# Mutating a nanobody against the S4 domain of tyrosine–tRNA ligase

The target is the S4 RNA-binding domain of tyrosine–tRNA ligase from Opitutus terrae.

Target sequence: APLVELLVHAGLAPSKGQARKDIDGGGIYVNNARVGEASRAVTTGELLFGKYLLLRKGKRTYTVVKI

Starting nanobody, numbered sequentially along the chain: QVQLVESGGGLVQPGGSLRLSCAASGFYSGFMGSGALGWFRQAPGQGLEAVAAIELPEGEDYYADSVKGRFTISRDNSKNTLYLQMNSLRAEDTAVYYCAAMLSRDNSSNVFDIYWGQGTLVTVSS

Every structure and outcome here comes from a prediction of the interface, not from measurement.

## Mutant 1

What happens when the starting nanobody takes N110→D, F112→Y and I114→F?

Computed binding goes down, so the start remains the incumbent. All three CDR3 residues keep most of their contacts, but D110 and Y112 stop packing against target K66, while D110 now leans on target H9. The lost packing may matter, though no single mutation can be blamed.

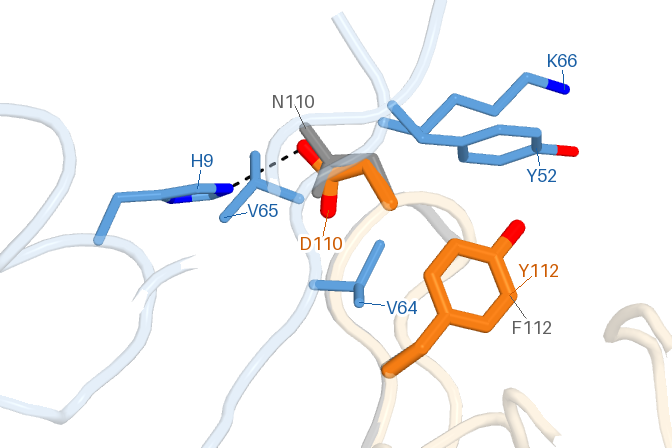
N110→D and F112→Y, with old side chains in gray, new ones in orange, and target residues including H9, V64 and K66 in blue. In every panel, a dashed line is a polar contact in that particular model; the text goes by what most predictions agree on, which may be fewer bonds.

## Mutant 2

How does the binder fare with M102→W and F112→Y?

Predicted binding is essentially unchanged, and the incumbent stays. Beyond target V64, W102 now reaches target L48 and Y52, and Y112 also meets that tyrosine. However, the binder's framework residues F40 and A50 lose their packing against the target's L48–F49 loop. Gains and losses plausibly cancel.

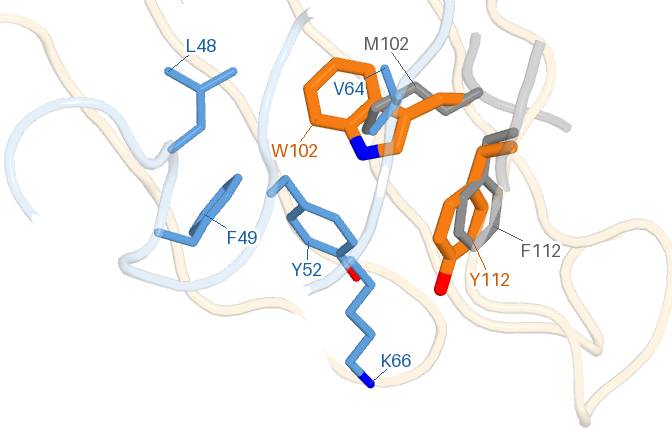
M102→W and F112→Y among target L48, F49, Y52, V64 and K66.

## Mutant 3

What do Y62→H in CDR2 and I114→T in CDR3 do?

They reduce predicted binding. H62 keeps contact with target F49 but lets go of K51. T114 hydrogen-bonds to target T63 and the V64 backbone, at the expense of packing against target L54 and Y62. Binder R105 and N110 also lose hydrogen bonds, and the new polar contacts apparently cannot make up the difference.

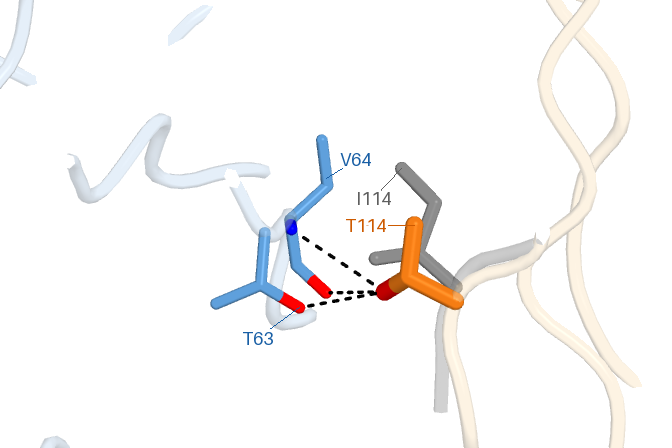
I114→T beside target T63 and V64, with the old binder overlaid on the new pose.

## Mutant 4

Where do E55→L, M102→D and N110→Y take the binder?

Computed binding goes down. Leucine cannot keep E55's salt bridges to target K51 and K66 or its hydrogen bond to target Y52. D102 picks up the latter two partners, and Y110 lies against target A1, L6 and H9. The pose shifts and framework packing is lost, suggesting that a relocated acid is no simple substitute.

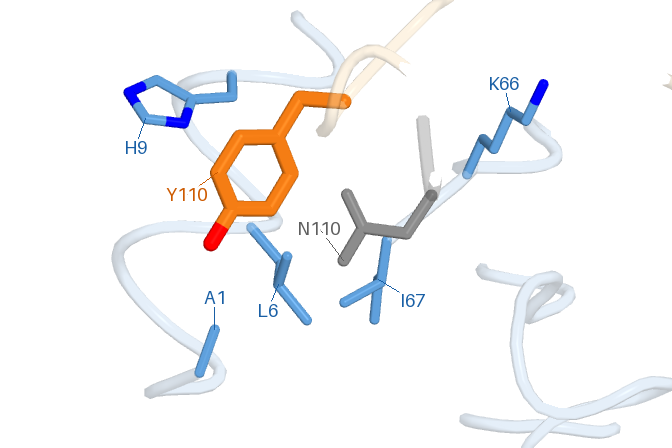
N110→Y near target A1, L6, H9 and K66, with the old binder overlaid on the new pose.

## Mutant 5

What if two binder side chains are shortened, through E55→D and N110→S?

Predicted binding is reduced. D55 still engages target K51 and Y52 but no longer forms a salt bridge with K66. S110 keeps its hydrogen bonds but stops packing against the same lysine. Both mutations preserve polarity, so lost reach is a likely cause.

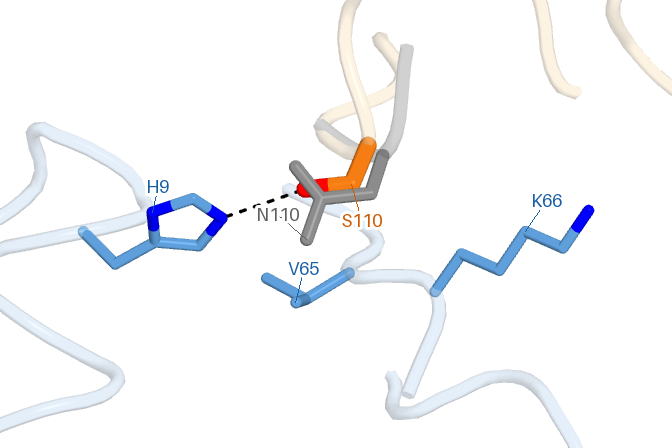
N110→S beside target H9, V65 and K66.

## Mutant 6

How does the binder respond to E55→W with N110→M?

Computed binding goes down sharply. The model finds no reliable placement, so new contacts cannot be read. Two polar side chains that engaged the target's lysines and H9 have become large and hydrophobic, which probably suits those partners poorly.

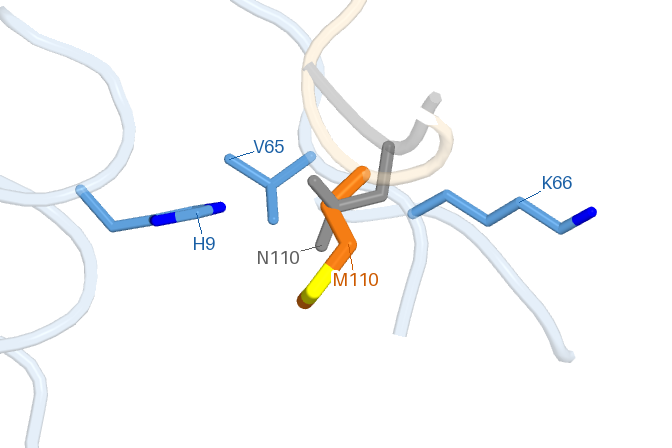
N110→M with target H9, V65 and K66.

## Mutant 7

What follows from Y62→F and N110→D in the binder?

Predicted binding is improved, and both mutations enter the new incumbent. F62 loses the hydroxyl's hydrogen bond to target K51 but still rests against F49 and K51. D110 keeps its hydrogen bonds to target H9 and the K66 backbone, while its packing moves from K66 to H9. A carboxylate may suit the histidine, but D110 also appears in the losing mutant 1, so neither mutation earns sole credit.

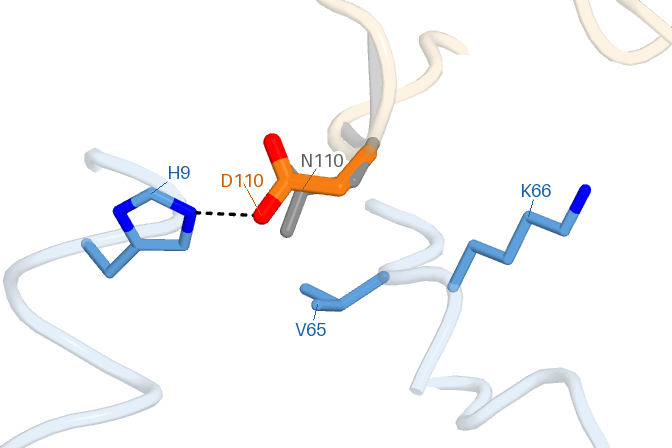
N110→D beside target H9, V65 and K66.

## Mutant 8

How does this incumbent take F62→V, D110→W and F112→W?

Predicted binding is greatly reduced. V62 no longer reaches target K51. W110 packs against target H9 and V65 but loses the hydrogen bond to H9, and binder V111 loses contact with that histidine. W112 adds packing on target Y52 and K66, which apparently does not offset these losses.

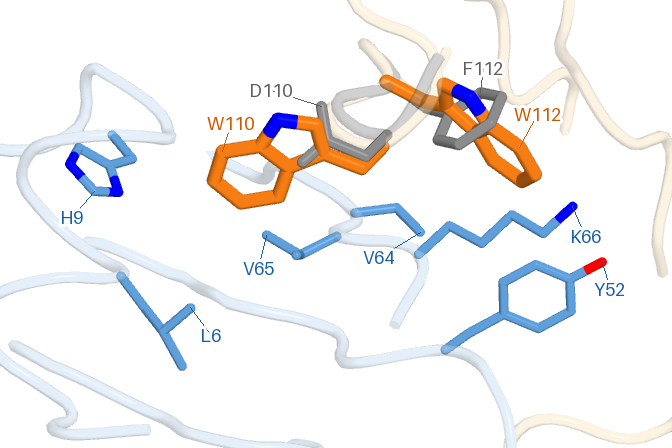
D110→W and F112→W near target H9, Y52, V64, V65 and K66.

## Mutant 9

What if the binder pairs D110→W with F112→V?

Computed binding drops steeply, and no dependable pose emerges. The mutations remove the carboxylate facing target H9 and the ring covering target V64. Both positions also pair their backbones with the target, so that pairing may be unsettled.

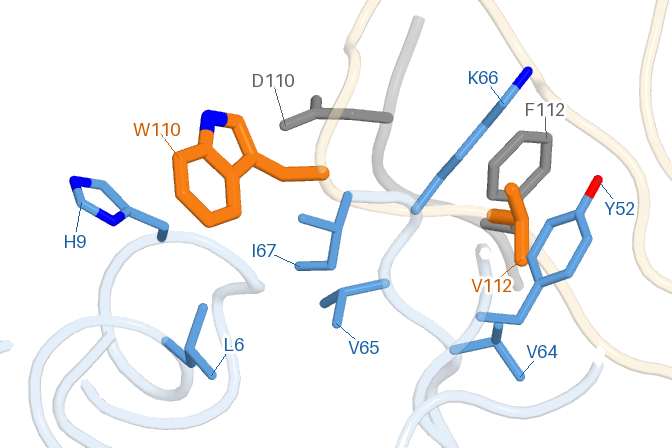
D110→W and F112→V with target H9, Y52, V64 and K66.

## Mutant 10

What do E55→V, D110→L and F112→Y do to the incumbent?

They greatly reduce predicted binding and leave the pose uncertain. Since Y112 is tolerated in mutant 2, suspicion falls on the two lost acids: aliphatic side chains cannot replace their polar bonds to target K51, Y52 and H9.

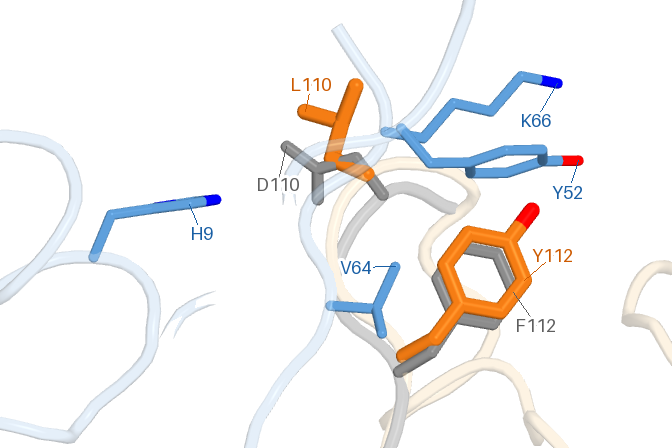
D110→L and F112→Y with target H9, Y52, V64 and K66.

## Mutant 11

How does a binder carrying A53→S, D110→E and F112→A compare?

Its computed binding goes far down. Each mutated residue keeps its partners, but binder E55 loses its hydrogen bond to target Y52, and binder R105 its bond to the target's A10 backbone. Alanine also offers target V64 much less surface than phenylalanine, so the same partner need not mean equally good packing.

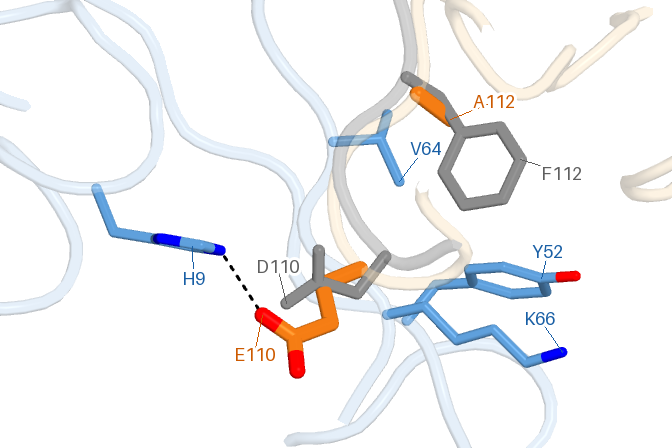
D110→E and F112→A near target H9, Y52, V64 and K66.

## Mutant 12

What happens when E55→T accompanies the binder reversions F62→Y and D110→N?

Predicted binding is strongly reduced. Short, neutral T55 only grazes target Y52 and has no salt bridge to K51. Binder Y62 still packs against target F49 and K51, and N110 keeps its hydrogen bonds. Losing the glutamate probably adds to the cost of undoing mutant 7.

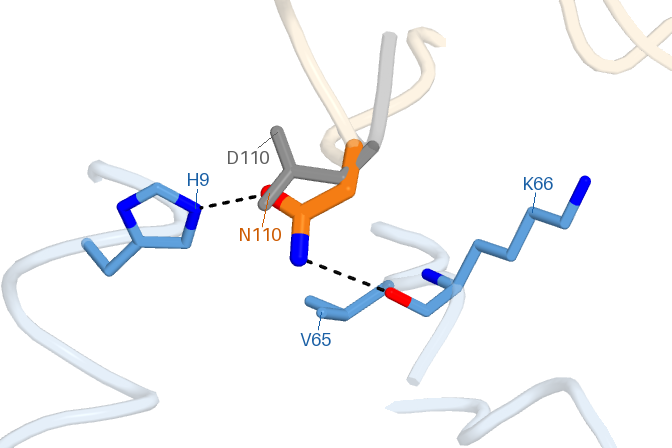
D110→N beside target H9, V65 and K66.

## Mutant 13

Where do E55→D, F112→L and I114→D leave the binder?

Computed binding falls a long way, with no pose firm enough to interpret. In the incumbent, I114 lies against target Y62 and V64, where burying a charge would probably be costly. The shorter acid at 55 and the missing ring at 112 may contribute.

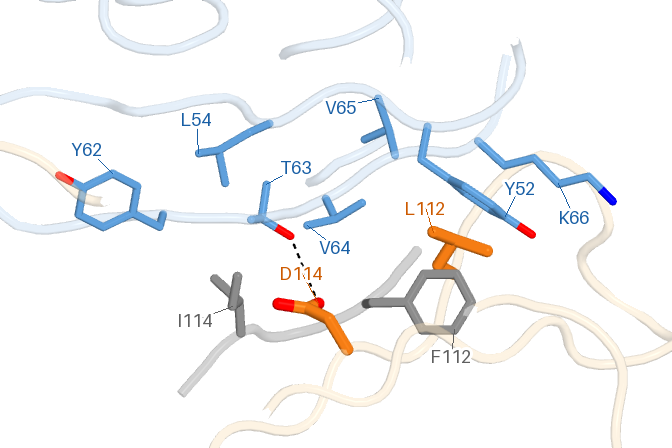
F112→L and I114→D with target Y52, L54, Y62 and V64.

## Mutant 14

What is the effect of moving a binder charge with E55→Q and S109→D?

Predicted binding is reduced. Q55 replaces the salt bridge to target K51 with a hydrogen bond and loses the bond to target Y52. D109, like the serine, only brushes target K66. Because glutamine is close to glutamate in size, this suggests that the charge at 55 matters.

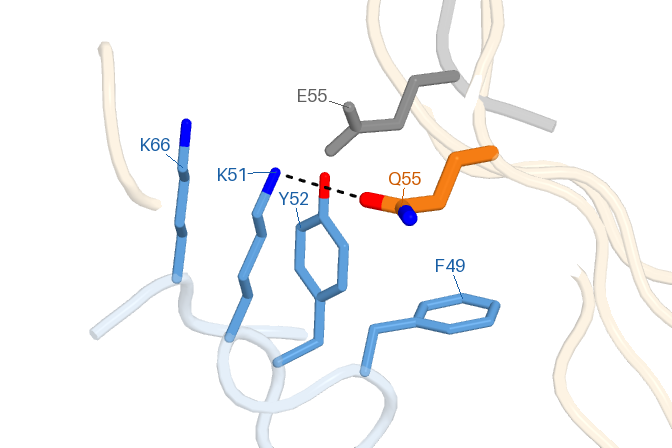
E55→Q among target F49, K51, Y52 and K66.

## Mutant 15

How do D110→S and F112→M in CDR3 fare?

Computed binding goes down. S110 keeps its hydrogen bonds but no longer packs against target H9. M112 retains target V64 and adds Y52. The contacts explain little, though a flexible methionine may support the loop less well than a ring.

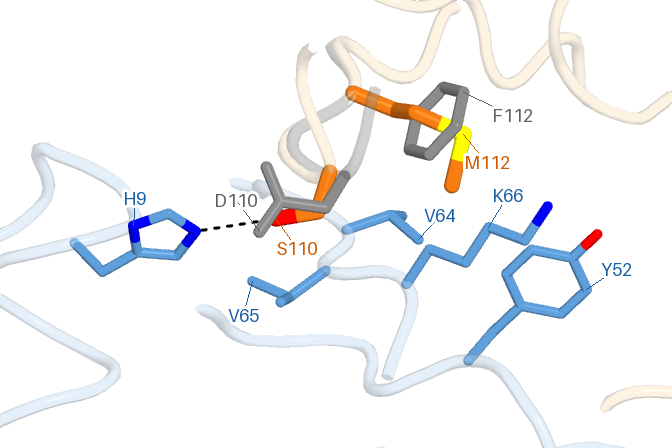
D110→S and F112→M near target H9, Y52, V64 and K66.

## Mutant 16

What comes of A36→I, F62→P and D110→F in the binder?

Predicted binding is much reduced. I36 sits more fully against target Y52, but P62 loses target K51, and F110 loses target H9 altogether. Proline may also distort the binder's strand, since it restricts the backbone and has no amide hydrogen to donate.

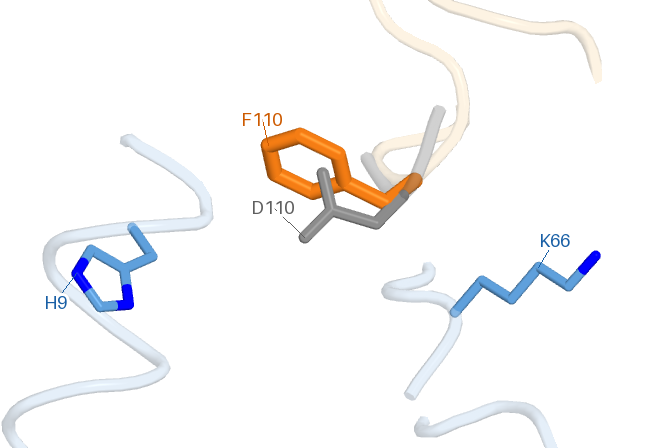
D110→F beside target H9 and K66.

## Mutant 17

What if the incumbent receives G33→E, M102→W and F112→Y?

Computed binding goes up, and all three are carried forward. Y112 keeps its hold on target V64 and extends to Y52 and K66. W102 covers target Y52 and V64, as methionine does, while E33 makes no lasting contact. Binder W116 gains target L54, although binder A50 and F62 lose some packing. The same aromatic pair is neutral in mutant 2, so the gain may depend on E33 or on the inherited F62 and D110.

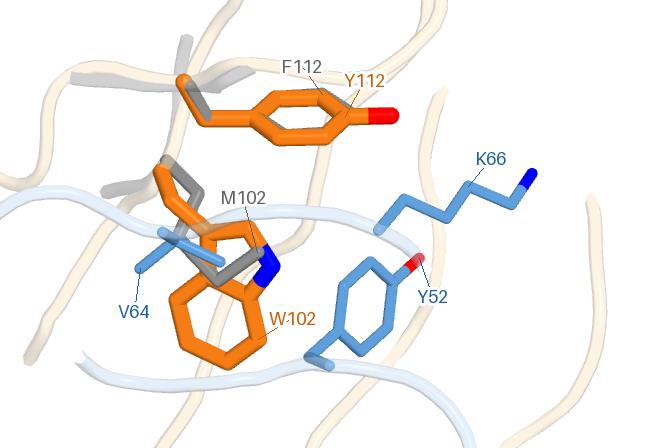
M102→W and F112→Y around target Y52, V64 and K66.

## Mutant 18

How does the new incumbent respond to G35→T, D110→E and V111→W?

Predicted binding is sharply reduced. W111 spreads over target H9, A10, T63 and V65 and hydrogen-bonds to the histidine, which E110 no longer contacts. Binder Y112 loses target Y52, and T35 has no steady partner. The tryptophan may be gaining contacts at its neighbors' expense, or the longer acid may fit poorly.

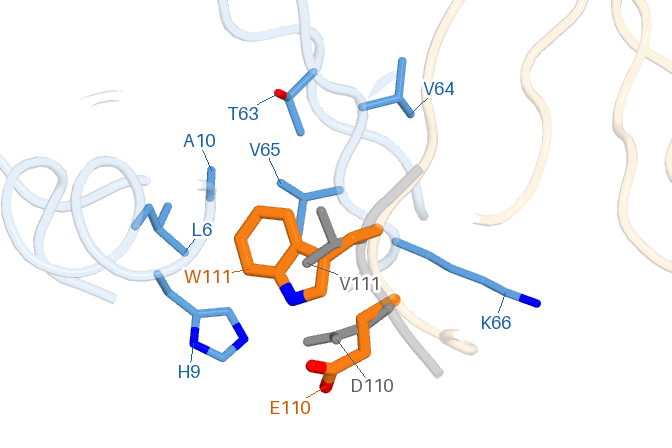
D110→E and V111→W near target H9, A10, T63, V65 and K66.

## Mutant 19

What do S34→N, F62→I and I114→F do to the binder?

Predicted binding is improved, and this mutant becomes the incumbent. F114 reaches target L54 as well as Y62 and V64, I62 stays against target F49, and N34 has no consistent contact. Binder F40 and W102 also meet target F49, and binder A50 regains target L48, while W116 gives up target L54. Fuller hydrophobic packing is a plausible cause, but F114 also occurs in the losing mutant 1, so its value may depend on context.

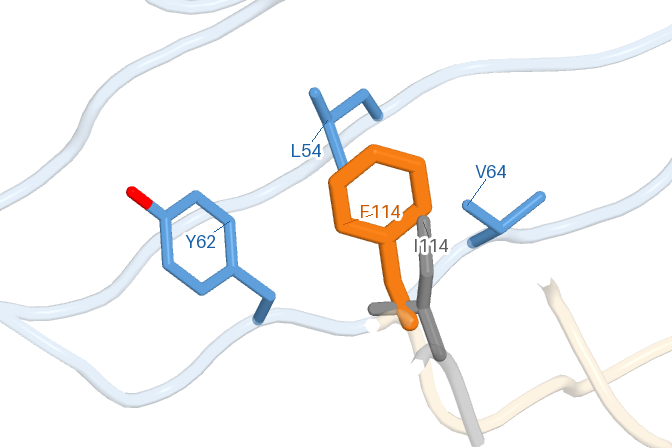
I114→F against target L54, Y62 and V64.

## What the target wants from a binder

Mutant 19 is the best design, with predicted binding greatly improved over the start. It carries G33→E, S34→N, Y62→I, M102→W, N110→D, F112→Y and I114→F.

Its sequence: QVQLVESGGGLVQPGGSLRLSCAASGFYSGFMENGALGWFRQAPGQGLEAVAAIELPEGEDIYADSVKGRFTISRDNSKNTLYLQMNSLRAEDTAVYYCAAWLSRDNSSDVYDFYWGQGTLVTVSS

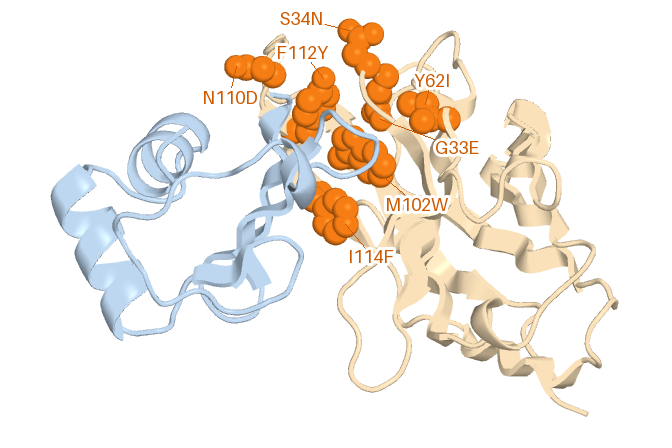
The whole final complex, with the target in pale blue, the binder in pale orange and side chains that differ from the start as orange spheres.

The predictions favor a CDR3 that runs along the target's strand, with binder positions 110 and 112 bonded backbone to backbone with target K66 and V64. They favor aspartate at 110 beside target H9, valine at 111, and phenylalanine or tyrosine at 112. Binder R105 adds hydrogen bonds to target A10 and T63.

They also favor hydrophobic cover: isoleucine or phenylalanine at binder 114 over target L54, Y62 and V64, and methionine or tryptophan at 102. Phenylalanine or isoleucine at binder 62 joins the framework against the target's L48–F49 loop. Beside this patch, glutamate at binder 55 has the charge and reach for target K51 and Y52.

Every mutant that replaces E55 has reduced predicted binding. So do those with a bulky residue or glutamate at 110, tryptophan or a nonaromatic residue at 112, or a polar residue at 114. These mutations always come in combination, so they are patterns to avoid rather than individually established penalties.